# Minibinder substitutions against a Streptosporangiaceae carrier domain

The target is a carrier domain-containing protein from Streptosporangiaceae, possibly just one domain of it.

Target sequence: MQDSVETTLPGRLAVMVAAATDDQISADDVLAGEHSLAALGVTSLSLIRLVDAIEDEFGVDVDPGLVDDFANLVADVAGRLR

Starting minibinder, 89 residues: SRLEEIRRKVEEMSPRERHIYIAFYARDLAKVLRRYAEPGEKDRDRAIEQARRKPEGREVVDELFAAARLFGEEGFRAFLELVRALLEQ

Folding the sequences together gives this model.
């Protein structure tokens, strides 16, 4: 049985990135991991929306130095949840 | 200090990194304004004035302004525009 993308932390965060861009960027493109969020076209305003959503859902802040690389973002959030 | 640490880092930041830090400072100020300004105030300049009337609000606003100014005049202008956009959401 295969977990949905939304049940894993990376999957959930990728959906949140997409939502922060009003779905201009797909969660699948984020998860593909071939590009930084900058290279995918995520604006600074979208990053702030993302950070607000992460705080609202998980109760954690995100390091501005880690937010633009999706793998680093996932690791930062995961570390704060422990 | 935190300002001294950021001042040293700015010289090494890419334009993208600078924009991200500026955006985070703008987010912080928007949160401060929501806390200390009059409830429901959407005008950036009025909200800043209202928040600065309170001693704790003034201290935090002035600290965020100082941090944003480390990014130069263009960075500070971008900071203020982002605060306006965030407050109007």
């Amino acid at each position: 049985m295969q977990d949905s993308v939304e049940t894993t932390l990376p999957g959930r965060l990728a959906v949140m990135v997409a939502a922060a861009t009003d779905d201009q960027i797909s969660a699948d493109d984020v998860l593909a991991g071939e590009h930084s969020l900058a290279a995918l076209g995520v604006t600074s305003l979208s990053l702030i929306r993302l950070v607000d959503a992460i705080e609202d859902e998980f109760g954690v802040d995100v390091d501005p130095g880690l937010v633009d690389d999706f793998a680093n973002l996932v690791a930062d959030v995961a570390g704060r949840l422990r | 200090s935190r300002l001294e640490e950021i001042r040293r880092k700015v010289e090494e930041m890419s334009p993208r990194e600078r924009h991200i830090y500026i955006a985070f400072y703008a987010r912080d100020l928007a949160k401060v304004l929501r806390r200390y300004a009059e409830p429901g105030e959407k005008d950036r300049d009025r909200a800043i004035e209202q928040a600065r009337r309170k001693p704790e609000g003034r201290e935090v606003v002035d600290e965020l302004f100082a941090a944003a100014r480390l990014f130069g005049e263009e960075g500070f202008r971008a900071f203020l525009e982002l605060v306006r956009a965030l407050l109007e959401q």

The site on the target combines a helical stretch from Ser44 to Glu55 with a loop from Asp61 to Asp68. Leu45, Leu47, Ile48, Val51, Val62, Pro64 and Val67 supply nonpolar surface, while Asp52, Glu55, Asp61 and Asp68 supply negative charge. The starting binder meets this site mainly with its helix 2.

All structures and outcomes here are computed predictions, and none has been checked at the bench. Each step is compared with the reference, meaning the best design so far.

## Helix 2 and the C-terminal tip

Step 1 is Phe24Ile/Gln89Phe, which one would expect to bind more weakly than the starting design. Binder Phe24, on helix 2, rests against target Val51, Pro64 and Val67, and isoleucine no longer reaches Val67. At the binder's tip, Gln89 grazes target Leu45 and Arg49, whereas phenylalanine finds no lasting partner. Reduced nonpolar coverage at position 24 is a plausible cause, though the two effects cannot be separated.

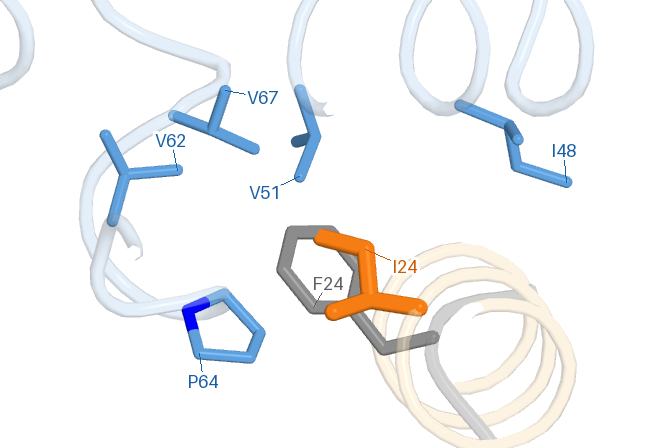
Phe24Ile, with the old side chain in gray, the new one in orange, and target residues including Val51, Pro64 and Val67 in blue. Only one of the repeated predictions is pictured each time, with dashes for its possible hydrogen bonds; some don't hold up in repeat predictions, and the text doesn't count them.

Step 2 is Gln89Met, and predicted affinity is about maintained. Methionine lies against target Arg49, which glutamine only brushes. A contact from the last residue of a chain may be too mobile to be worth much. The starting design remains the reference.

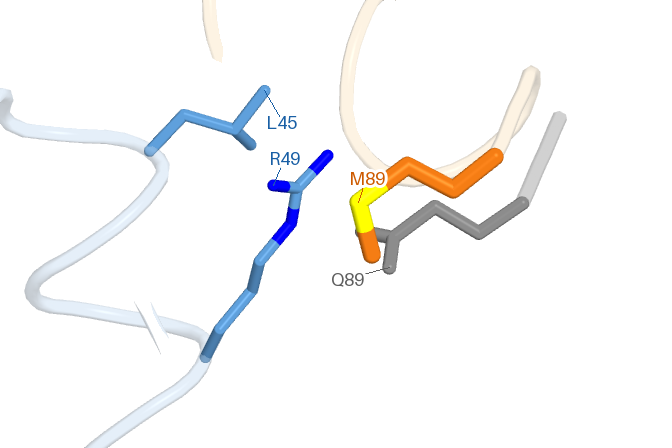
Gln89Met beside target Leu45 and Arg49.

Step 3, Arg16Val/Phe24Pro, is predicted to bind far worse. Binder Arg16, on helix 2, touches target Ala38, hydrogen-bonds to the Val42 backbone and forms a salt bridge with Asp68. The variant cannot be placed reliably on the target, so its contacts are unknown. Proline is a natural suspect, since it removes the aromatic ring and lacks the backbone NH that a helix needs, but this pair does not isolate it.

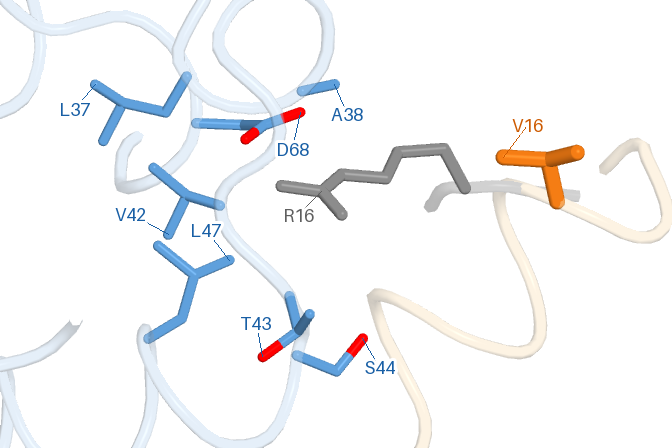
Arg16Val, with the variant laid onto the reference pose, near target Ala38, Val42 and Asp68.

What Arg27Lys does in step 4, basically, is reduce predicted binding. Binder Arg27, also on helix 2, lies along target Ile48 and Val51 and forms salt bridges with Asp52, Glu55 and Asp61. Lysine keeps the nonpolar contacts but pairs only with Glu55. Charge alone seems insufficient: arginine's longer reach and broad guanidinium group probably suit this spread of carboxylates better.

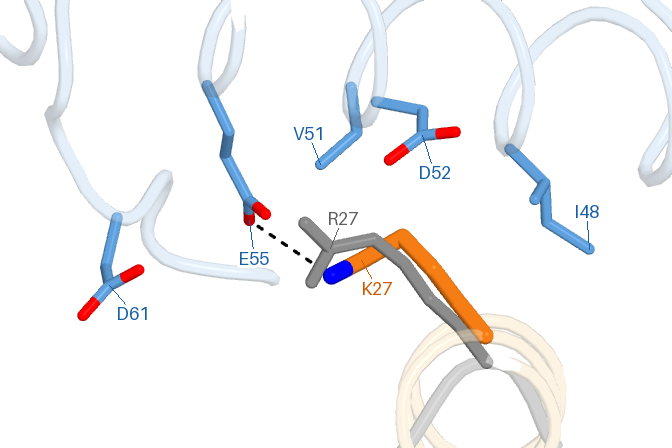
Arg27Lys among target Ile48, Val51, Asp52, Glu55 and Asp61.

## Around target Ser44

With Ala78Glu in step 5, affinity is expected to increase. Binder Ala78, on helix 5, has no stable contact with the target, while glutamate just reaches target Ser44. Elsewhere, binder Phe24 gains contact with target Val62, and binder Leu82 with Ser44. The benefit may therefore come from closer seating of both helices as much as from the carboxylate itself. This variant becomes the reference.

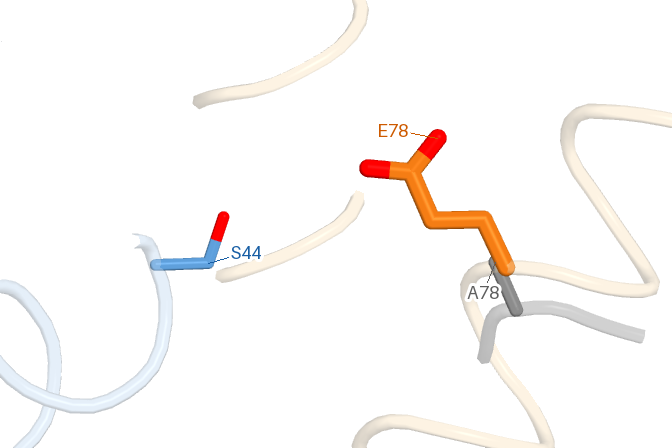
Ala78Glu next to target Ser44.

In step 6, one would expect His19Glu to bind about as tightly as the new reference. Histidine and glutamate at this helix 2 position both merely skim target Ser44, so there seems little to gain or lose. The reference keeps His19.

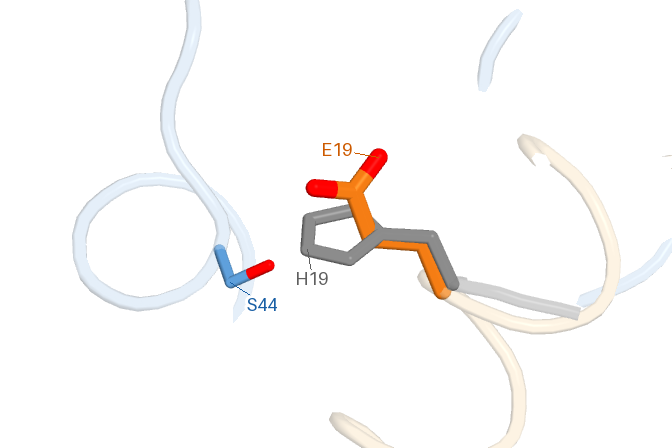
His19Glu next to target Ser44.

## The nonpolar patch and its acidic edge

Step 7 is Ala23Ile/Phe24Asn, and predicted affinity falls sharply. In the reference, binder Ala23 sits against target Ile48, and Phe24 covers target Val51, Val62, Pro64 and Val67. No trustworthy bound arrangement emerges for the variant. Isoleucine may crowd a space that fits a methyl group, and asparagine would put a polar amide on a greasy surface. Either or both could be responsible.

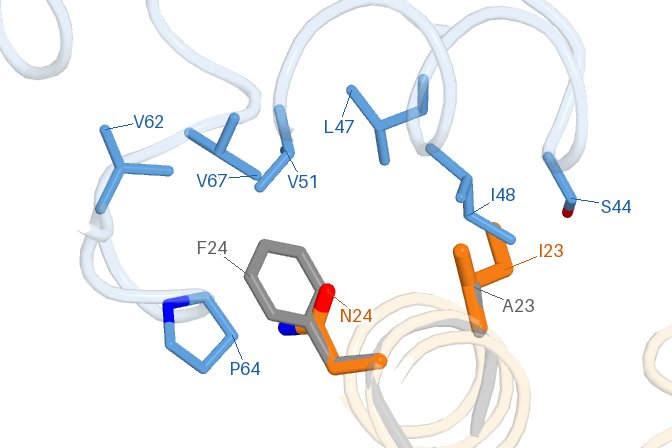
Ala23Ile/Phe24Asn laid onto the reference pose, with target Ile48, Val51, Val62, Pro64 and Val67.

Step 8, Arg27Tyr, binds far worse according to the prediction. Tyrosine touches target Ile48 and hydrogen-bonds to Asp52, but a neutral ring cannot replace the salt bridges to Asp52, Glu55 and Asp61. The disturbance also appears to spread, as binder Phe24, Leu82 and Leu86 lose their contacts with target Val62, Ser44 and Leu45, respectively.

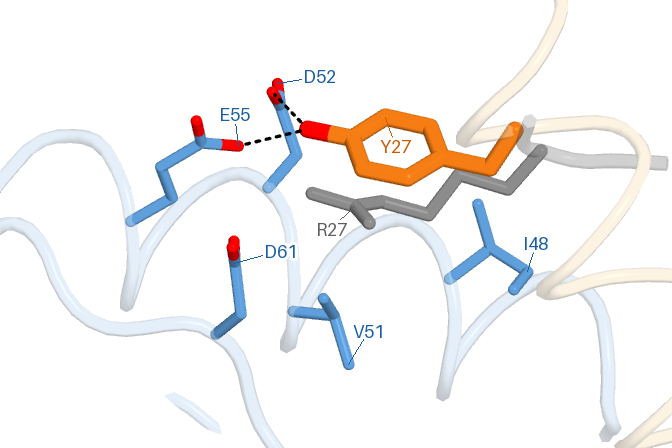
Arg27Tyr facing target Ile48, Asp52, Glu55 and Asp61.

What Arg27Lys/Leu82Val does in step 9 is weaken modelled binding. This time lysine pairs with target Asp52 and Glu55, but it again misses Asp61. On helix 5, the shorter Val82 gives up target Ser44 and only grazes Leu45. Binder Phe24 also loses target Val62, and binder Leu86 loses Leu45. Given step 4, lysine probably contributes to the drop, while valine's share is unknown. The Ala78Glu design remains the reference.

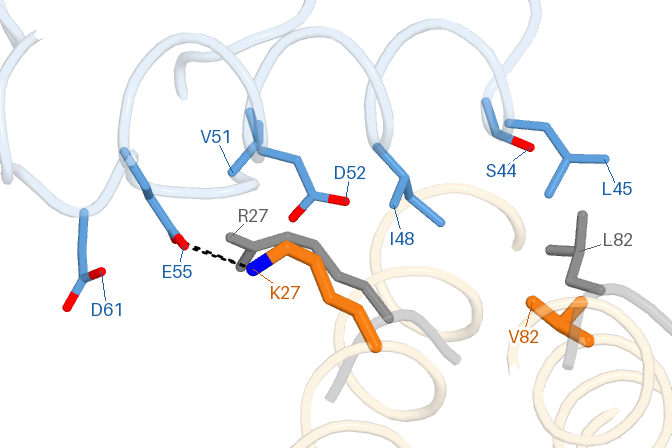
Arg27Lys/Leu82Val with target Ser44, Leu45, Asp52, Glu55 and Asp61.

## Helix 5 and its surroundings

With His19Glu/Gly75Leu in step 10, affinity is predicted to rise. Binder residue 19 still only skims target Ser44, and position 75 on helix 5 makes no persistent target contact before or after, so these contacts do not explain the gain. His19Glu alone is neutral in step 6, which points to Leu75 or to the combination. Leucine favors a helix much more than glycine does and might steady the binder's fold. Both substitutions are carried forward.

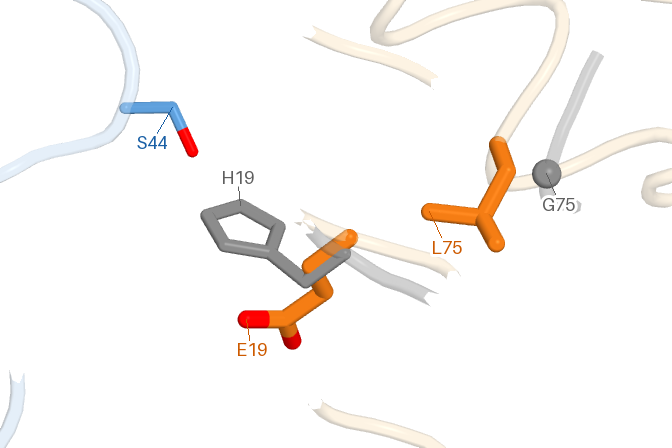
His19Glu/Gly75Leu, shown with target Ser44.

For step 11, Glu78Asp/Leu86Lys, one would expect about the same affinity as the reference. There, binder Glu78 now hydrogen-bonds to target Ser44, a contact the shorter aspartate loses. Binder Leu86 lies against target Leu45 and Ile48, and lysine keeps Ile48 while trading Leu45 for a salt bridge with Asp52. The gain and losses may cancel, or each may be small. Neither substitution is kept.

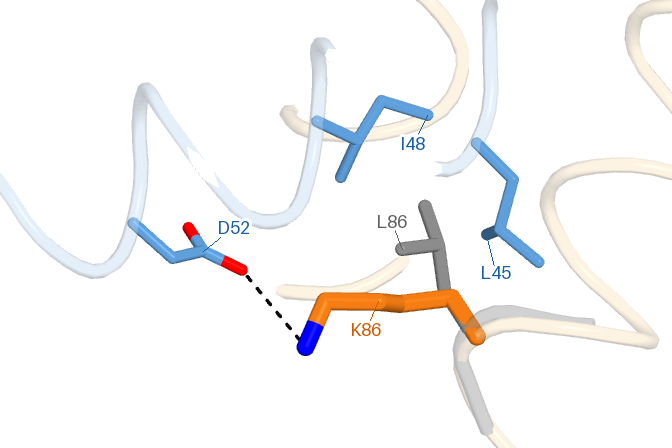
Leu86Lys beside target Leu45, Ile48 and Asp52.

Step 12 is Ala85Gly, and computed affinity worsens. The methyl group of binder Ala85 rests on target Leu45, and glycine has nothing to put in its place. Glycine may also loosen the end of helix 5, so alanine could be serving both packing and structure. Ala85 stays.

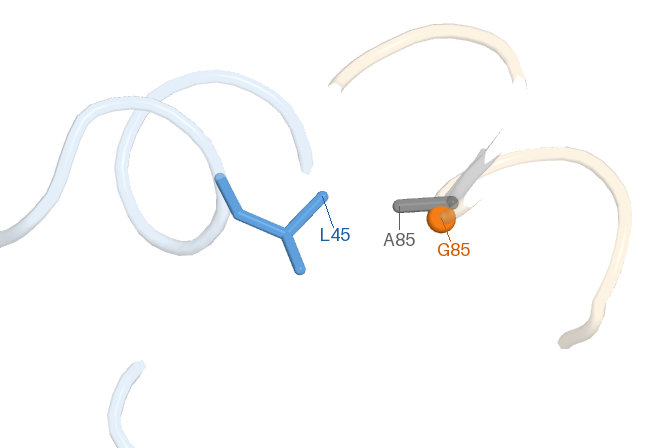
Ala85Gly opposite target Leu45.

## Along the length of helix 2

Step 13, Phe24Tyr/Lys31Leu, is predicted to bind about equally well. Tyrosine retains phenylalanine's packing against target Ile48, Val51 and Pro64. It gives up packing against Val62 and Val67 but hydrogen-bonds to the Val62 backbone. Leucine removes the salt bridge from binder Lys31 to target Glu55. This suggests that another aromatic ring is acceptable and that the bridge is dispensable, although one change could be compensating for the other. The reference is unchanged.

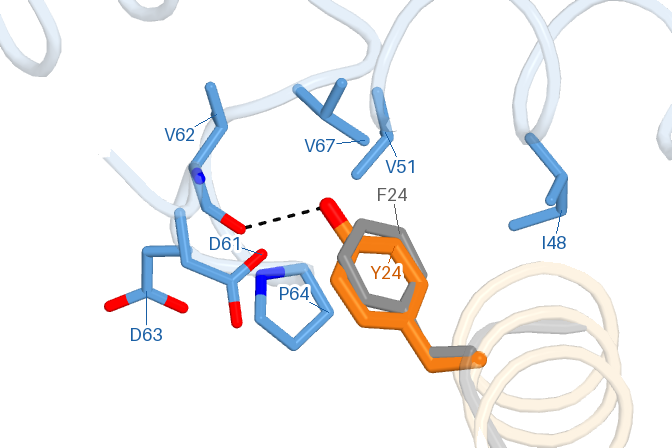
Phe24Tyr among target Ile48, Val51, Val62, Pro64 and Val67.

What Phe24Val does in step 14 is cut predicted binding severely. Where the ring spans target Ile48, Val51, Val62, Pro64 and Val67, valine reaches only Pro64, and binder Ala85 comes away from target Leu45 too. As a lone substitution, this is the clearest sign that hydrophobicity is not enough at position 24. The side chain apparently needs the size to bridge the target's helix and loop.

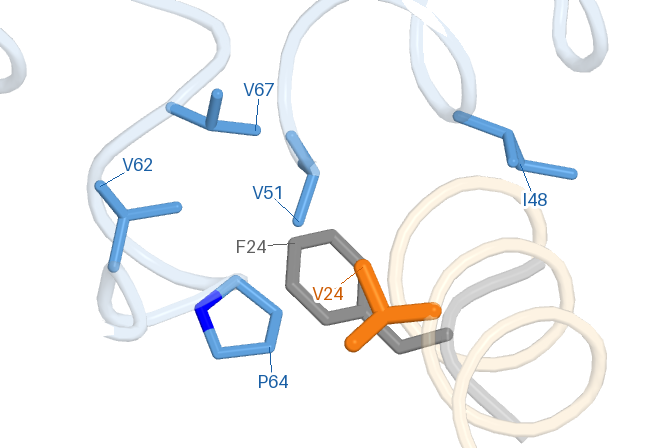
Phe24Val with target Ile48, Val51, Val62, Pro64 and Val67.

With Arg16Val/Glu19Lys in step 15, affinity is expected to increase. Binder Arg16 loses its packing against target Ala38 and its salt bridge with Asp68, leaving valine in only glancing contact with both. Lys19, like glutamate, just brushes target Ser44. The contacts offer no explanation, though lysine might suit a generally acidic target better than glutamate. Neither substitution can take sole credit, and both enter the reference. Since valine is tolerated here, proline looks the likelier cause of the result in step 3.

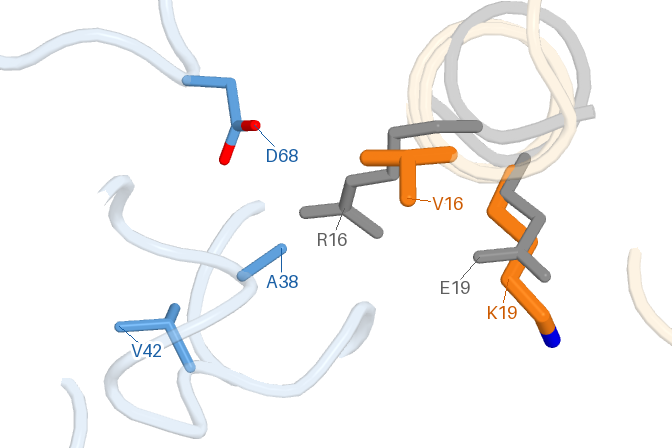
Arg16Val/Glu19Lys near target Ala38, Val42 and Asp68.

In step 16, one would expect Val32Ile to bind about as tightly as the reference. Neither side chain at this helix 2 position engages the target consistently, and the extra carbon presumably changes little within the binder. It is not kept.

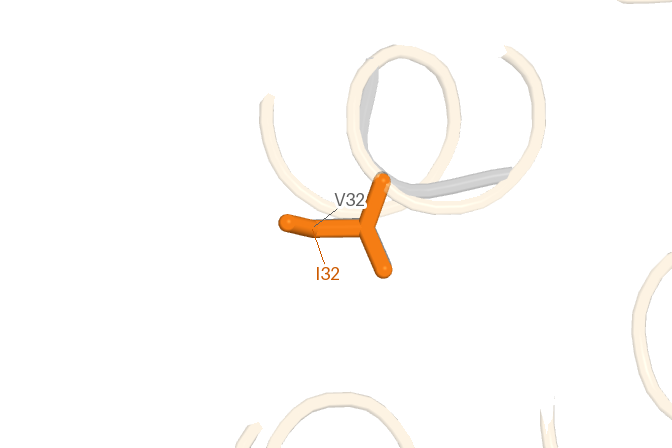
Val32Ile, with no target residue near enough to be drawn.

## The interface as a whole

The best design is the one from step 15, which carries Arg16Val/His19Lys/Gly75Leu/Ala78Glu relative to the start. It is predicted to bind far better than the starting design, and its interface is modelled with confidence.

Final sequence: SRLEEIRRKVEEMSPVERKIYIAFYARDLAKVLRRYAEPGEKDRDRAIEQARRKPEGREVVDELFAAARLFGEELFREFLELVRALLEQ

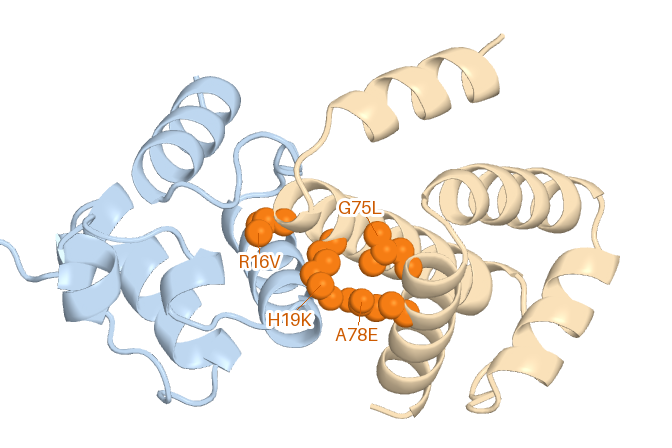
The final complex, with the target in pale blue, the binder in pale orange and the side chains that differ from the start as orange spheres.

The predictions favor a binder anchored by two residues on helix 2. Position 24 needs a large aromatic side chain over target Val51, Val62, Pro64 and Val67, and position 27 needs arginine to engage Asp52, Glu55 and Asp61 together. Around them, binder Ile20 and Tyr21 cover target Pro64, Ala23 meets Ile48, and Lys31 pairs with Glu55, although none of these is varied alone.

On helix 5, they favor glutamate at 78 within reach of target Ser44, with nonpolar Leu82, Ala85 and Leu86 around target Leu45. Val16, Lys19 and Leu75 belong to favorable pairs despite little or no direct contact. The changes to avoid, by these predictions, are smaller or helix-breaking residues at 24, lysine or tyrosine at 27, and glycine at 85.